A nanobody against a PEP-utilizing enzyme from Rhodococcus pyridinivorans

The surface covered by this nanobody, on a PEP-utilizing enzyme from Rhodococcus pyridinivorans, was made of short helical stretches and neighbouring loops. It mixed nonpolar side chains with polar groups and exposed backbone. All structures and outcomes described here were computed, with each predicted complex judged at its interface, and none was measured.

The target sequence, which may be one domain of the enzyme: MNSNEVNSTMSGNWRVASPGEVRGRAVVVRSQVDLARVTPGSVLVATQTDVNYAAQMLTAAAVLTEDGGRYSHAAIFCRENAIPCMVGIEGLLDAVTDGAEIVVSTGNRTLEIREVQA

The starting nanobody: QVQLVESGGGLVQAGGSLRLSCVVSGSTFNPFFVGWYRQAPGKQRELVAAIVEGRPIYYVDSVKGRFTISKDNAKKTVYLQMNSLKPEDTADYFCNLYIDSYNGEQVWGQGTQVTVSS

Structure prediction before any mutation:
Amino acid sequence: MNSNEVNSTMSGNWRVASPGEVRGRAVVVRSQVDLARVTPGSVLVATQTDVNYAAQMLTAAAVLTEDGGRYSHAAIFCRENAIPCMVGIEGLLDAVTDGAEIVVSTGNRTLEIREVQA
Amino acid sequence: QVQLVESGGGLVQAGGSLRLSCVVSGSTFNPFFVGWYRQAPGKQRELVAAIVEGRPIYYVDSVKGRFTISKDNAKKTVYLQMNSLKPEDTADYFCNLYIDSYNGEQVWGQGTQVTVSS
Repeated sequence: MNSNEVNSTMSGNWRVASPGEVRGRAVVVRSQVDLARVTPGSVLVATQTDVNYAAQMLTAAAVLTEDGGRYSHAAIFCRENAIPCMVGIEGLLDAVTDGAEIVVSTGNRTLEIREVQA
Repeated sequence: QVQLVESGGGLVQAGGSLRLSCVVSGSTFNPFFVGWYRQAPGKQRELVAAIVEGRPIYYVDSVKGRFTISKDNAKKTVYLQMNSLKPEDTADYFCNLYIDSYNGEQVWGQGTQVTVSS
């Protein structure tokens, strides 16, 4: 496994909860502390979301979750608020490094992940 | 330095109304996100209403149709009009905004208490 990938693309039959084409920096949220790093240009990446994520999801350029389907919190919230969102992205948290640049295409159901090398 | 001062809270009978104000000083007023949160005793802070550039105005379900968020850029003020108040609206109410989306800095006020008696 190459731990220093520069560019990669994920694709899958993921659920598009709300459409959009965006580019931004990934903020991988594993705890409440990580939510503080979400800014208007962020792509919020998490296992799942709940009501505590509301402000951050509204702020983010897109929301991606590893878990969830049509009725998950992320899917419903993002659909109601017109926030680009895909859910059920298996392997998402393993594939996305915090701070990586991500190009999200809901139309193609793809993520292009660009990691900056030191 | 940026300061937020909330006012307008108080004791009110169920079915009554209050208007909260949040005055911003020490910065130019060009927020990407402005919001009102509340925190009831023993509860986590929850986002109640938000104006986010480029998105529909957000309201949490429990206040839809009763609360209205607005802002006045010339006065650097955010408002929350609260109508048809219920005892379950009792909480400390906090104004929050991102002062400059380029810097990503989030600013909080000290809060104003709203108590709704039955």

Residues are numbered sequentially along each chain, without an antibody numbering scheme. At the start, the binder's CDR1 laid Phe32 against target Pro40 and Thr59, and Phe33 against Ala55. From CDR2, Val52 met target Leu58, Tyr58 met Leu58 and Phe77, and Arg55 rested on Ile83 while hydrogen bonding to the backbone of Leu58 and Ala60. In CDR3, Tyr98 and Ser101 lay against target Pro40, with Tyr98 also reaching Thr59 and the Val38 backbone. Framework residues Tyr37 and Leu47 covered target Ala55, Leu47 also met Ala54, and Gln44 hydrogen bonded to Asn52. Each round altered the incumbent, the best design so far, and was compared with it.

The first round combined R55T and Y98F, and the variant ranked lower than the starting design. It could not be placed on the target with confidence. Threonine is much shorter than the arginine that had reached the target backbone, and phenylalanine lacks the hydroxyl of Tyr98, which had hydrogen bonded to target Val38. Either loss could have mattered.

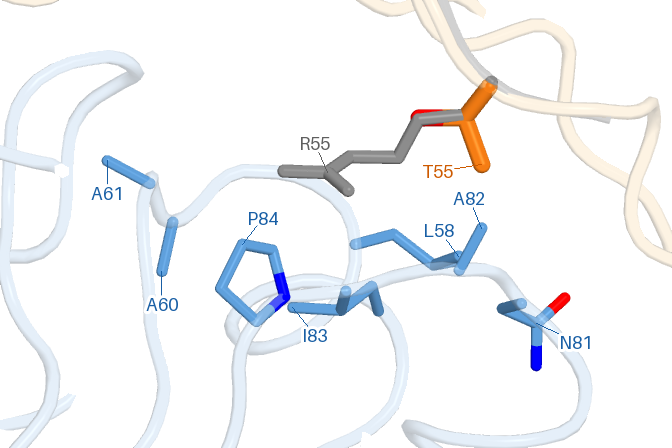
R55T laid onto the earlier pose near target Leu58, Ala60 and Ile83, with the old side chain gray, the new one orange and target residues blue. Throughout, dashed lines are the polar contacts of just the one model drawn; the description keeps to bonds found in a majority of the models.

Round two, with F33I and Y98R, was inferior by the score. No reliable pose emerged. The changes removed the binder's aromatic rings from target Ala55 and from Pro40 and Thr59, and introduced a charge where Tyr98 had been, but their effects could not be separated.

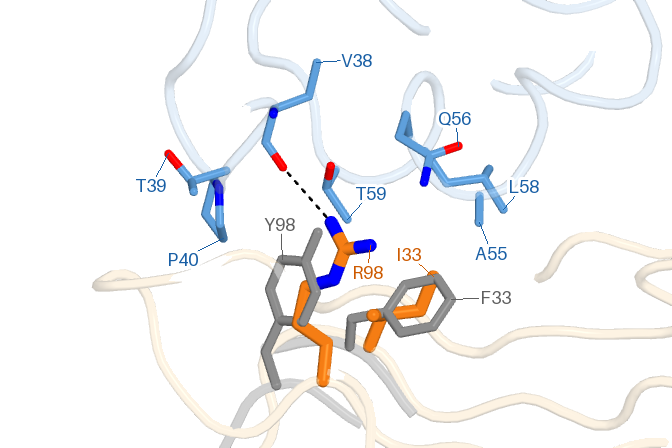
Y98R and F33I with target Val38, Pro40, Ala55 and Thr59.

F32Y and D100S came in round three, and the design ranked far higher, becoming the incumbent. In CDR1, Tyr32 stayed against target Pro40 but gave up Thr59. In CDR3, Ser100 grazed Pro40, whereas the aspartate had made no lasting contact. The hydrogen bond from binder Gln44 to target Asn52 disappeared. These contacts did not explain so large a gain, although shedding a charge beside a nonpolar proline may have helped.

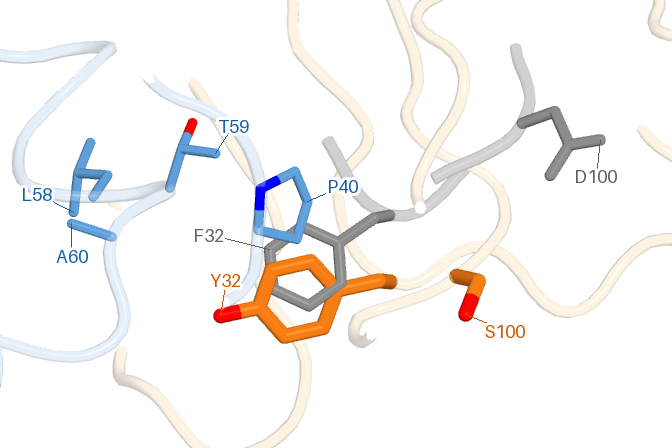
F32Y and D100S with target Pro40, Leu58, Thr59 and Ala60.

Round four introduced R55Y, P56N and G104Y, which together ranked far lower. The position of the binder became uncertain. Tyrosine cannot reproduce the several hydrogen bond donors at the tip of Arg55, and asparagine removed the rigid CDR2 proline that had rested on target Asn81. Binder Gly104 had had no regular contact to lose.

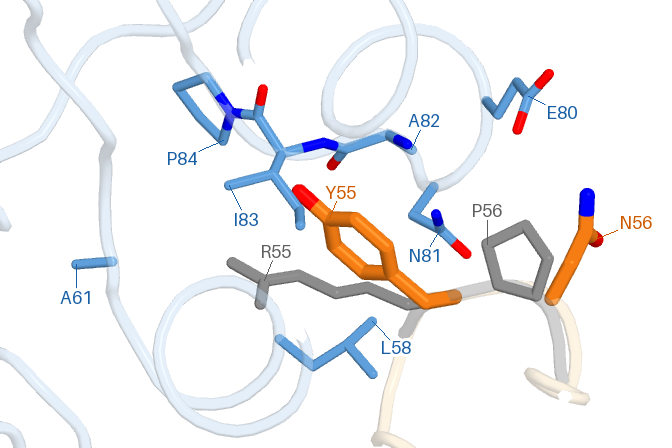
R55Y and P56N laid onto the earlier pose near target Leu58, Asn81 and Ile83.

In round five, Y32K, V52P and S101R gave a design inferior to the incumbent. Binder Lys32 still lay on target Pro40, and Pro52 sat more fully on Leu58 than valine had. Binder Phe33 also gained Leu58, and Arg55 gained a hydrogen bond to the Ala61 backbone. Arg101, however, lost the backbone hydrogen bond that Ser101 had been making with target Gly41. That loss, or the added positive charge, may have outweighed the new contacts.

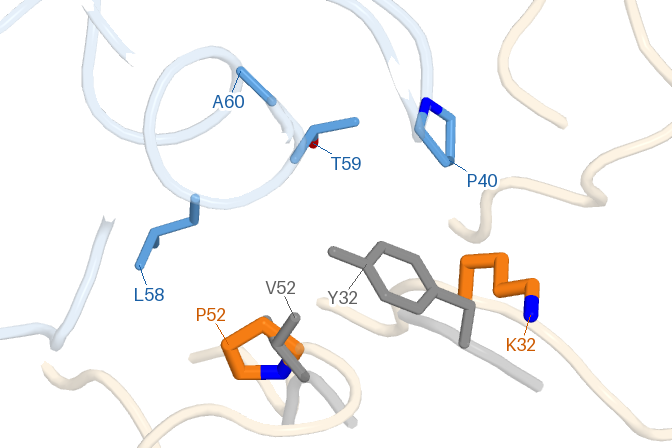
Y32K and V52P with target Pro40, Leu58, Thr59 and Ala60.

The score fell far below the incumbent's with V52G, Y102R and G104D in round six. The prediction settled on no dependable arrangement. Binder Val52 had only brushed target Leu58, and the two CDR3 positions had held no persistent contact, so lost contacts explained little. A flexible glycine in CDR2 or new charges in CDR3 might have disturbed the loops.

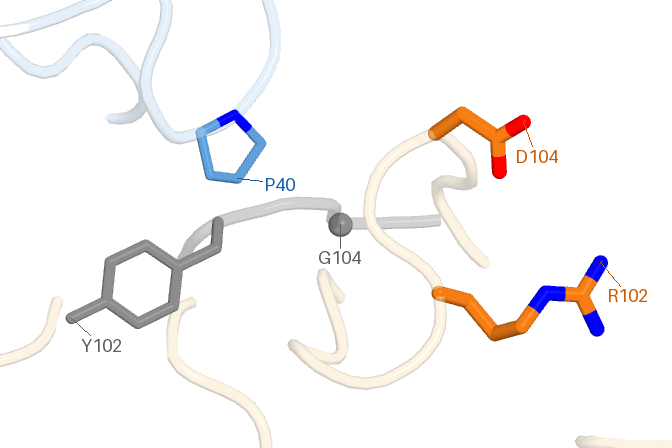
G104D and Y102R laid onto the earlier pose near target Pro40.

Round seven paired R55Q with Y98F and was far inferior by the score. As in the first round, the complex was not confidently predicted. Glutamine can donate hydrogen bonds, but it is neutral and shorter than arginine, and may not have reached the backbone of target Leu58 and Ala60. Since Y98F was again present, neither change could be blamed alone.

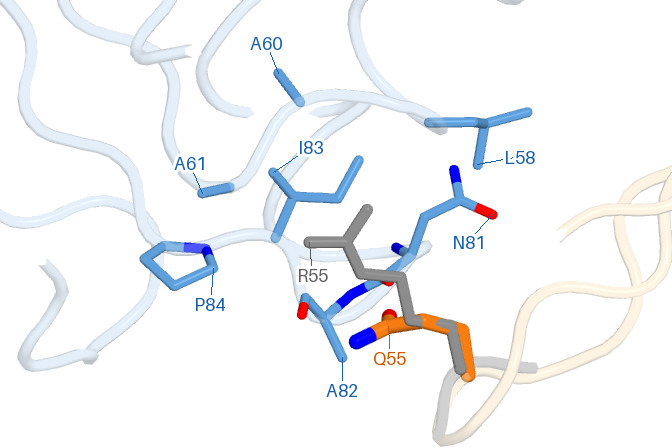
R55Q laid onto the earlier pose near target Leu58, Ala60 and Ile83.

With V34M, G54N and Y58W, round eight ranked higher and supplied a new incumbent. Binder Trp58 kept the tyrosine's contacts with target Leu58 and Phe77 and extended to Ala54, as suits a broader ring on a nonpolar patch. Binder Tyr32 also gained a hydrogen bond to the Thr59 backbone. Positions 34 and 54 of the binder made no sustained contact before or after. Tryptophan was thus the most visible explanation, though it was not tested alone.

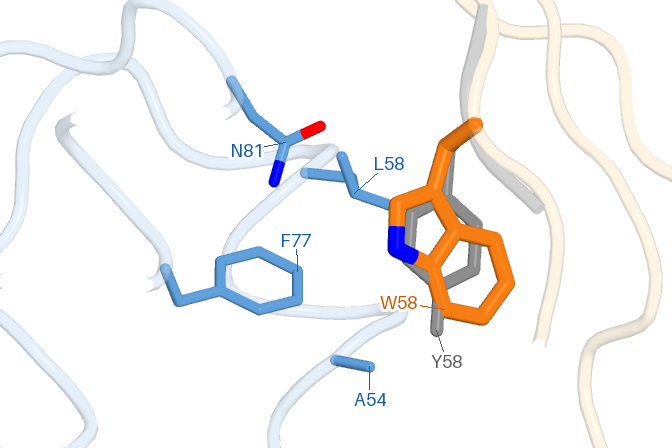
Y58W with target Ala54, Leu58, Phe77 and Asn81.

Y32I, R55I and W58L, in round nine, ranked far lower. The variant had no trustworthy pose. All three replacements were aliphatic, with side chains unable to form the hydrogen bonds that Tyr32 and Arg55 had made to the target backbone. Leucine also offered less surface than tryptophan to target Ala54, Leu58 and Phe77.

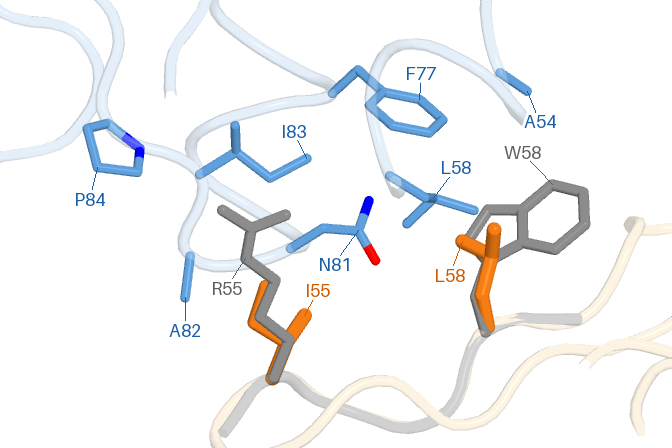
R55I and W58L laid onto the earlier pose near target Ala54, Leu58, Phe77 and Ile83.

Round ten made Y32F, F33L and P56T, and the result was far inferior. Binder Phe32 lay on target Pro40 and Thr59 without the tyrosine's hydrogen bond. Leu33 settled on Leu58, in place of light contacts spread over Ala55, Leu58 and Thr59, and binder Leu47 gained Ala54. In CDR2, Thr56 left target Asn81, while Arg55 lost Ile83 and its bond to Ala60. This suggested that the proline had helped to position its neighbour.

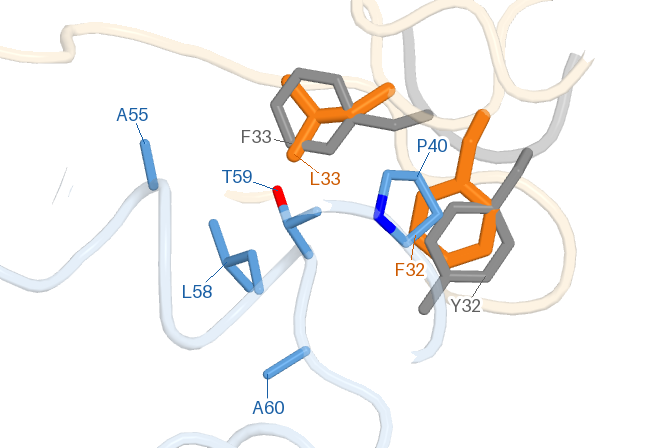
Y32F and F33L with target Pro40, Ala55, Leu58 and Thr59.

Y32F returned alongside P56Q in round eleven, which ranked far below the incumbent. Again the hydrogen bond to target Thr59 and the contact with Asn81 were lost, and this time the binder shifted. Its Phe33, Leu47 and Val52 gained packing on target Ala55, Ala54 and Leu58 respectively, while Tyr37 left Ala55, Trp58 left Ala54 and Tyr98 left Pro40. A large fall therefore occurred even with Phe33 intact, pointing to position 32, position 56 or both.

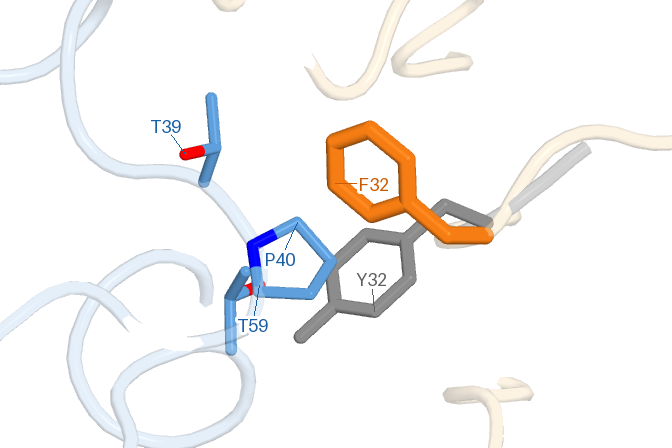
Y32F with target Thr39, Pro40 and Thr59, the old binder laid onto the new pose.

In round twelve, F33S, R55S and S101K proved far inferior by the score. The binder adopted a different pose, in which Ser33 merely skimmed target Leu58, Ser55 skimmed Val51 and Ala54, and Lys101 lay loosely by Glu80, Asn81 and Ala82. The hydrogen bonds that Arg55 and Ser101 had made to the target backbone were gone. The small serines probably offered too little to hold the earlier orientation.

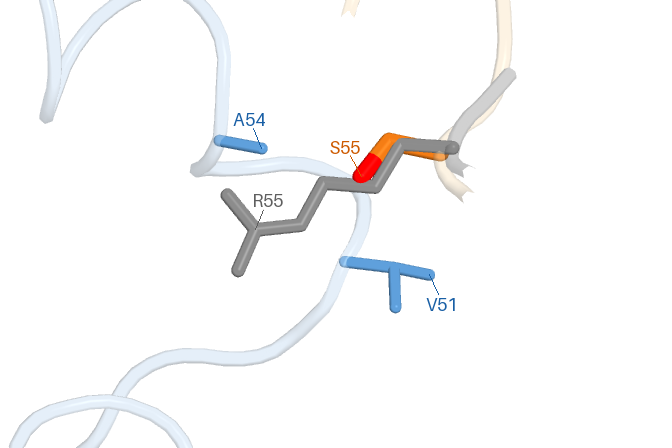
R55S with target Val51 and Ala54, the old binder laid onto the new pose.

Round thirteen changed CDR3 with Y102F and G104F, and ranked lower. Binder Phe104 pressed on target Pro40 and Gly41, where glycine had only approached Pro40, but Phe102 lost the tyrosine's light contact with those same residues. The contacts gave no clear reason for the decline, though glycine may have allowed a loop shape that phenylalanine disfavored.

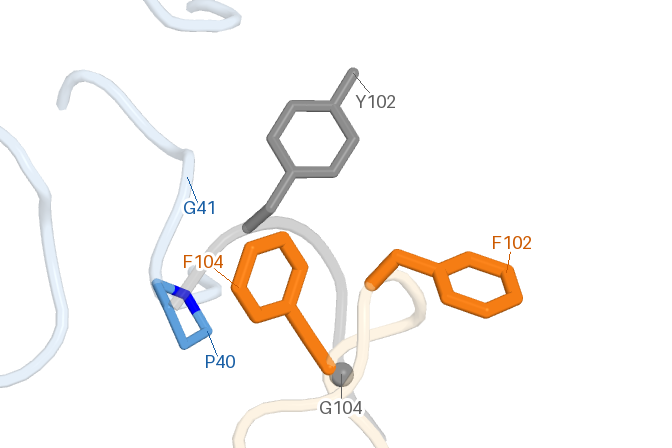
G104F and Y102F with target Pro40 and Gly41.

The pair P56S and W58M, in round fourteen, ranked far lower. Binder Ser56 hydrogen bonded to target Asn81, including through backbone, while Met58 met Ala55 and Leu58 but lost Ala54 and Phe77. The binder moved: Phe33 gained target Pro40, Tyr37 and Leu47 left Ala55, and Tyr32 lost its bond to Thr59. The new polar contacts apparently did not make up for exchanging two rigid rings for more flexible residues.

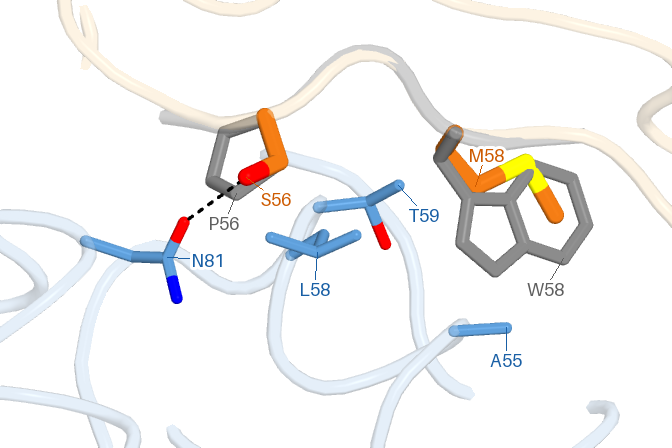
W58M and P56S with target Ala55, Leu58, Thr59 and Asn81, the old binder laid onto the new pose.

Round fifteen brought Y32K, A50V and R55K, and was far inferior to the incumbent. No pose was predicted with assurance. Lysine kept the charge of Arg55 but lacked its flat, hydrogen bonding guanidinium group, so charge alone may not have sufficed. The loss of the Tyr32 ring from target Pro40, or added bulk at binder position 50 beside Leu58, could also have contributed.

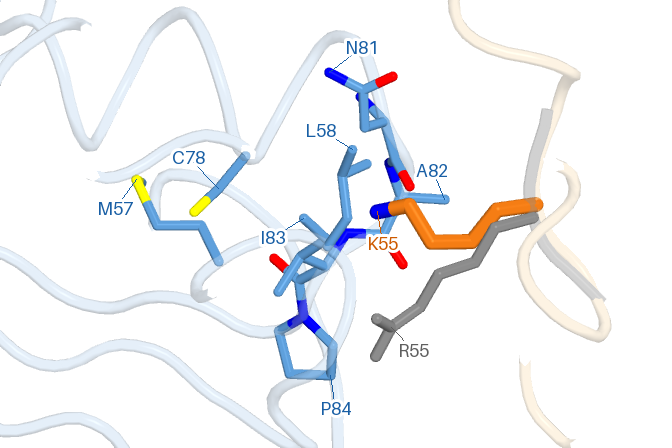
R55K laid onto the earlier pose near target Leu58, Asn81 and Ile83.

Y98P and I99A followed in round sixteen, and the design was superior by the score and was kept. Neither new CDR3 residue held a contact, although Tyr98 had lain on target Pro40 and Thr59. The pose shifted, bringing binder Phe33 onto Ala55, Leu47 onto Ala54 and Val52 onto Leu58. Binder Tyr37 left Ala55, and the hydrogen bonds from Tyr32 to Thr59 and from Arg55 to Ala60 were lost. Similar packing gains had accompanied a fall in round eleven, so they did not explain the rise. Proline may have favored a better CDR3 shape, and Tyr98 was evidently dispensable in this setting.

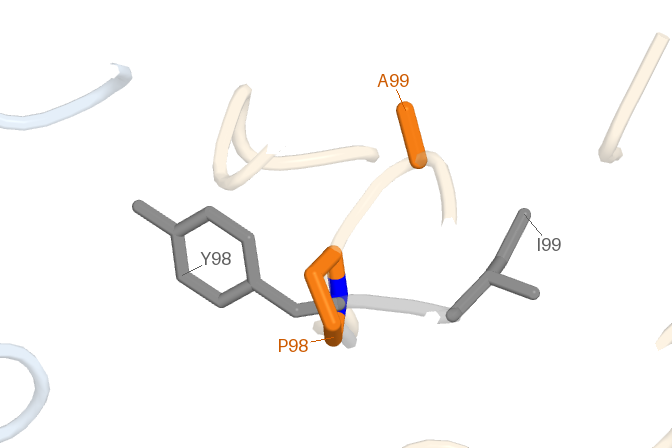
Y98P and I99A, the old binder laid onto the new pose, with no target residue close enough to be drawn.

This design was the best overall and ranked far higher than the start. It carried F32Y, V34M, G54N, Y58W, Y98P, I99A and D100S.

The final sequence: QVQLVESGGGLVQAGGSLRLSCVVSGSTFNPYFMGWYRQAPGKQRELVAAIVENRPIWYVDSVKGRFTISKDNAKKTVYLQMNSLKPEDTADYFCNLPASSYNGEQVWGQGTQVTVSS

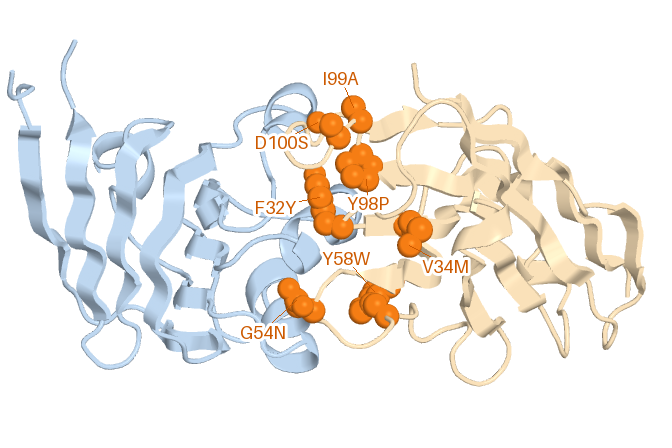
The whole final complex, with the target pale blue, the binder pale orange and side chains that differ from the start as orange spheres.

In the final, confidently predicted interface, binder Tyr32 covered target Thr39, Pro40 and Thr59. Phe33 and Leu47 lay on target Ala55, Leu47 also on Ala54, and Val52 on Leu58. Arg55 lay along target Leu58 and Ile83 and hydrogen bonded to the Asn81 backbone, while Trp58 covered Leu58 and Phe77 and also bonded to Asn81. Binder Gly104 made a backbone hydrogen bond with target Ala36. One possible weakness was binder Asp61, close to the like charge of target Glu80.

For this target, the predictions favored nonpolar cover of Ala54, Ala55, Leu58 and Phe77, with hydrogen bonds around the edge. In the binder, that meant tyrosine at 32, phenylalanine at 33, a broad aromatic ring at 58, and nonpolar residues at 47 and 52. They most consistently favored a long, hydrogen bonding arginine at 55 beside a rigid proline at 56: every variant that replaced either ranked lower, although none did so in isolation. In CDR3 they favored compact, uncharged residues at 98 to 101 and glycine at 104. They argued against adding charges to that loop, replacing the aromatics at 32, 33 and 58 with non-aromatic side chains, and taking an extra contact as proof of a better design.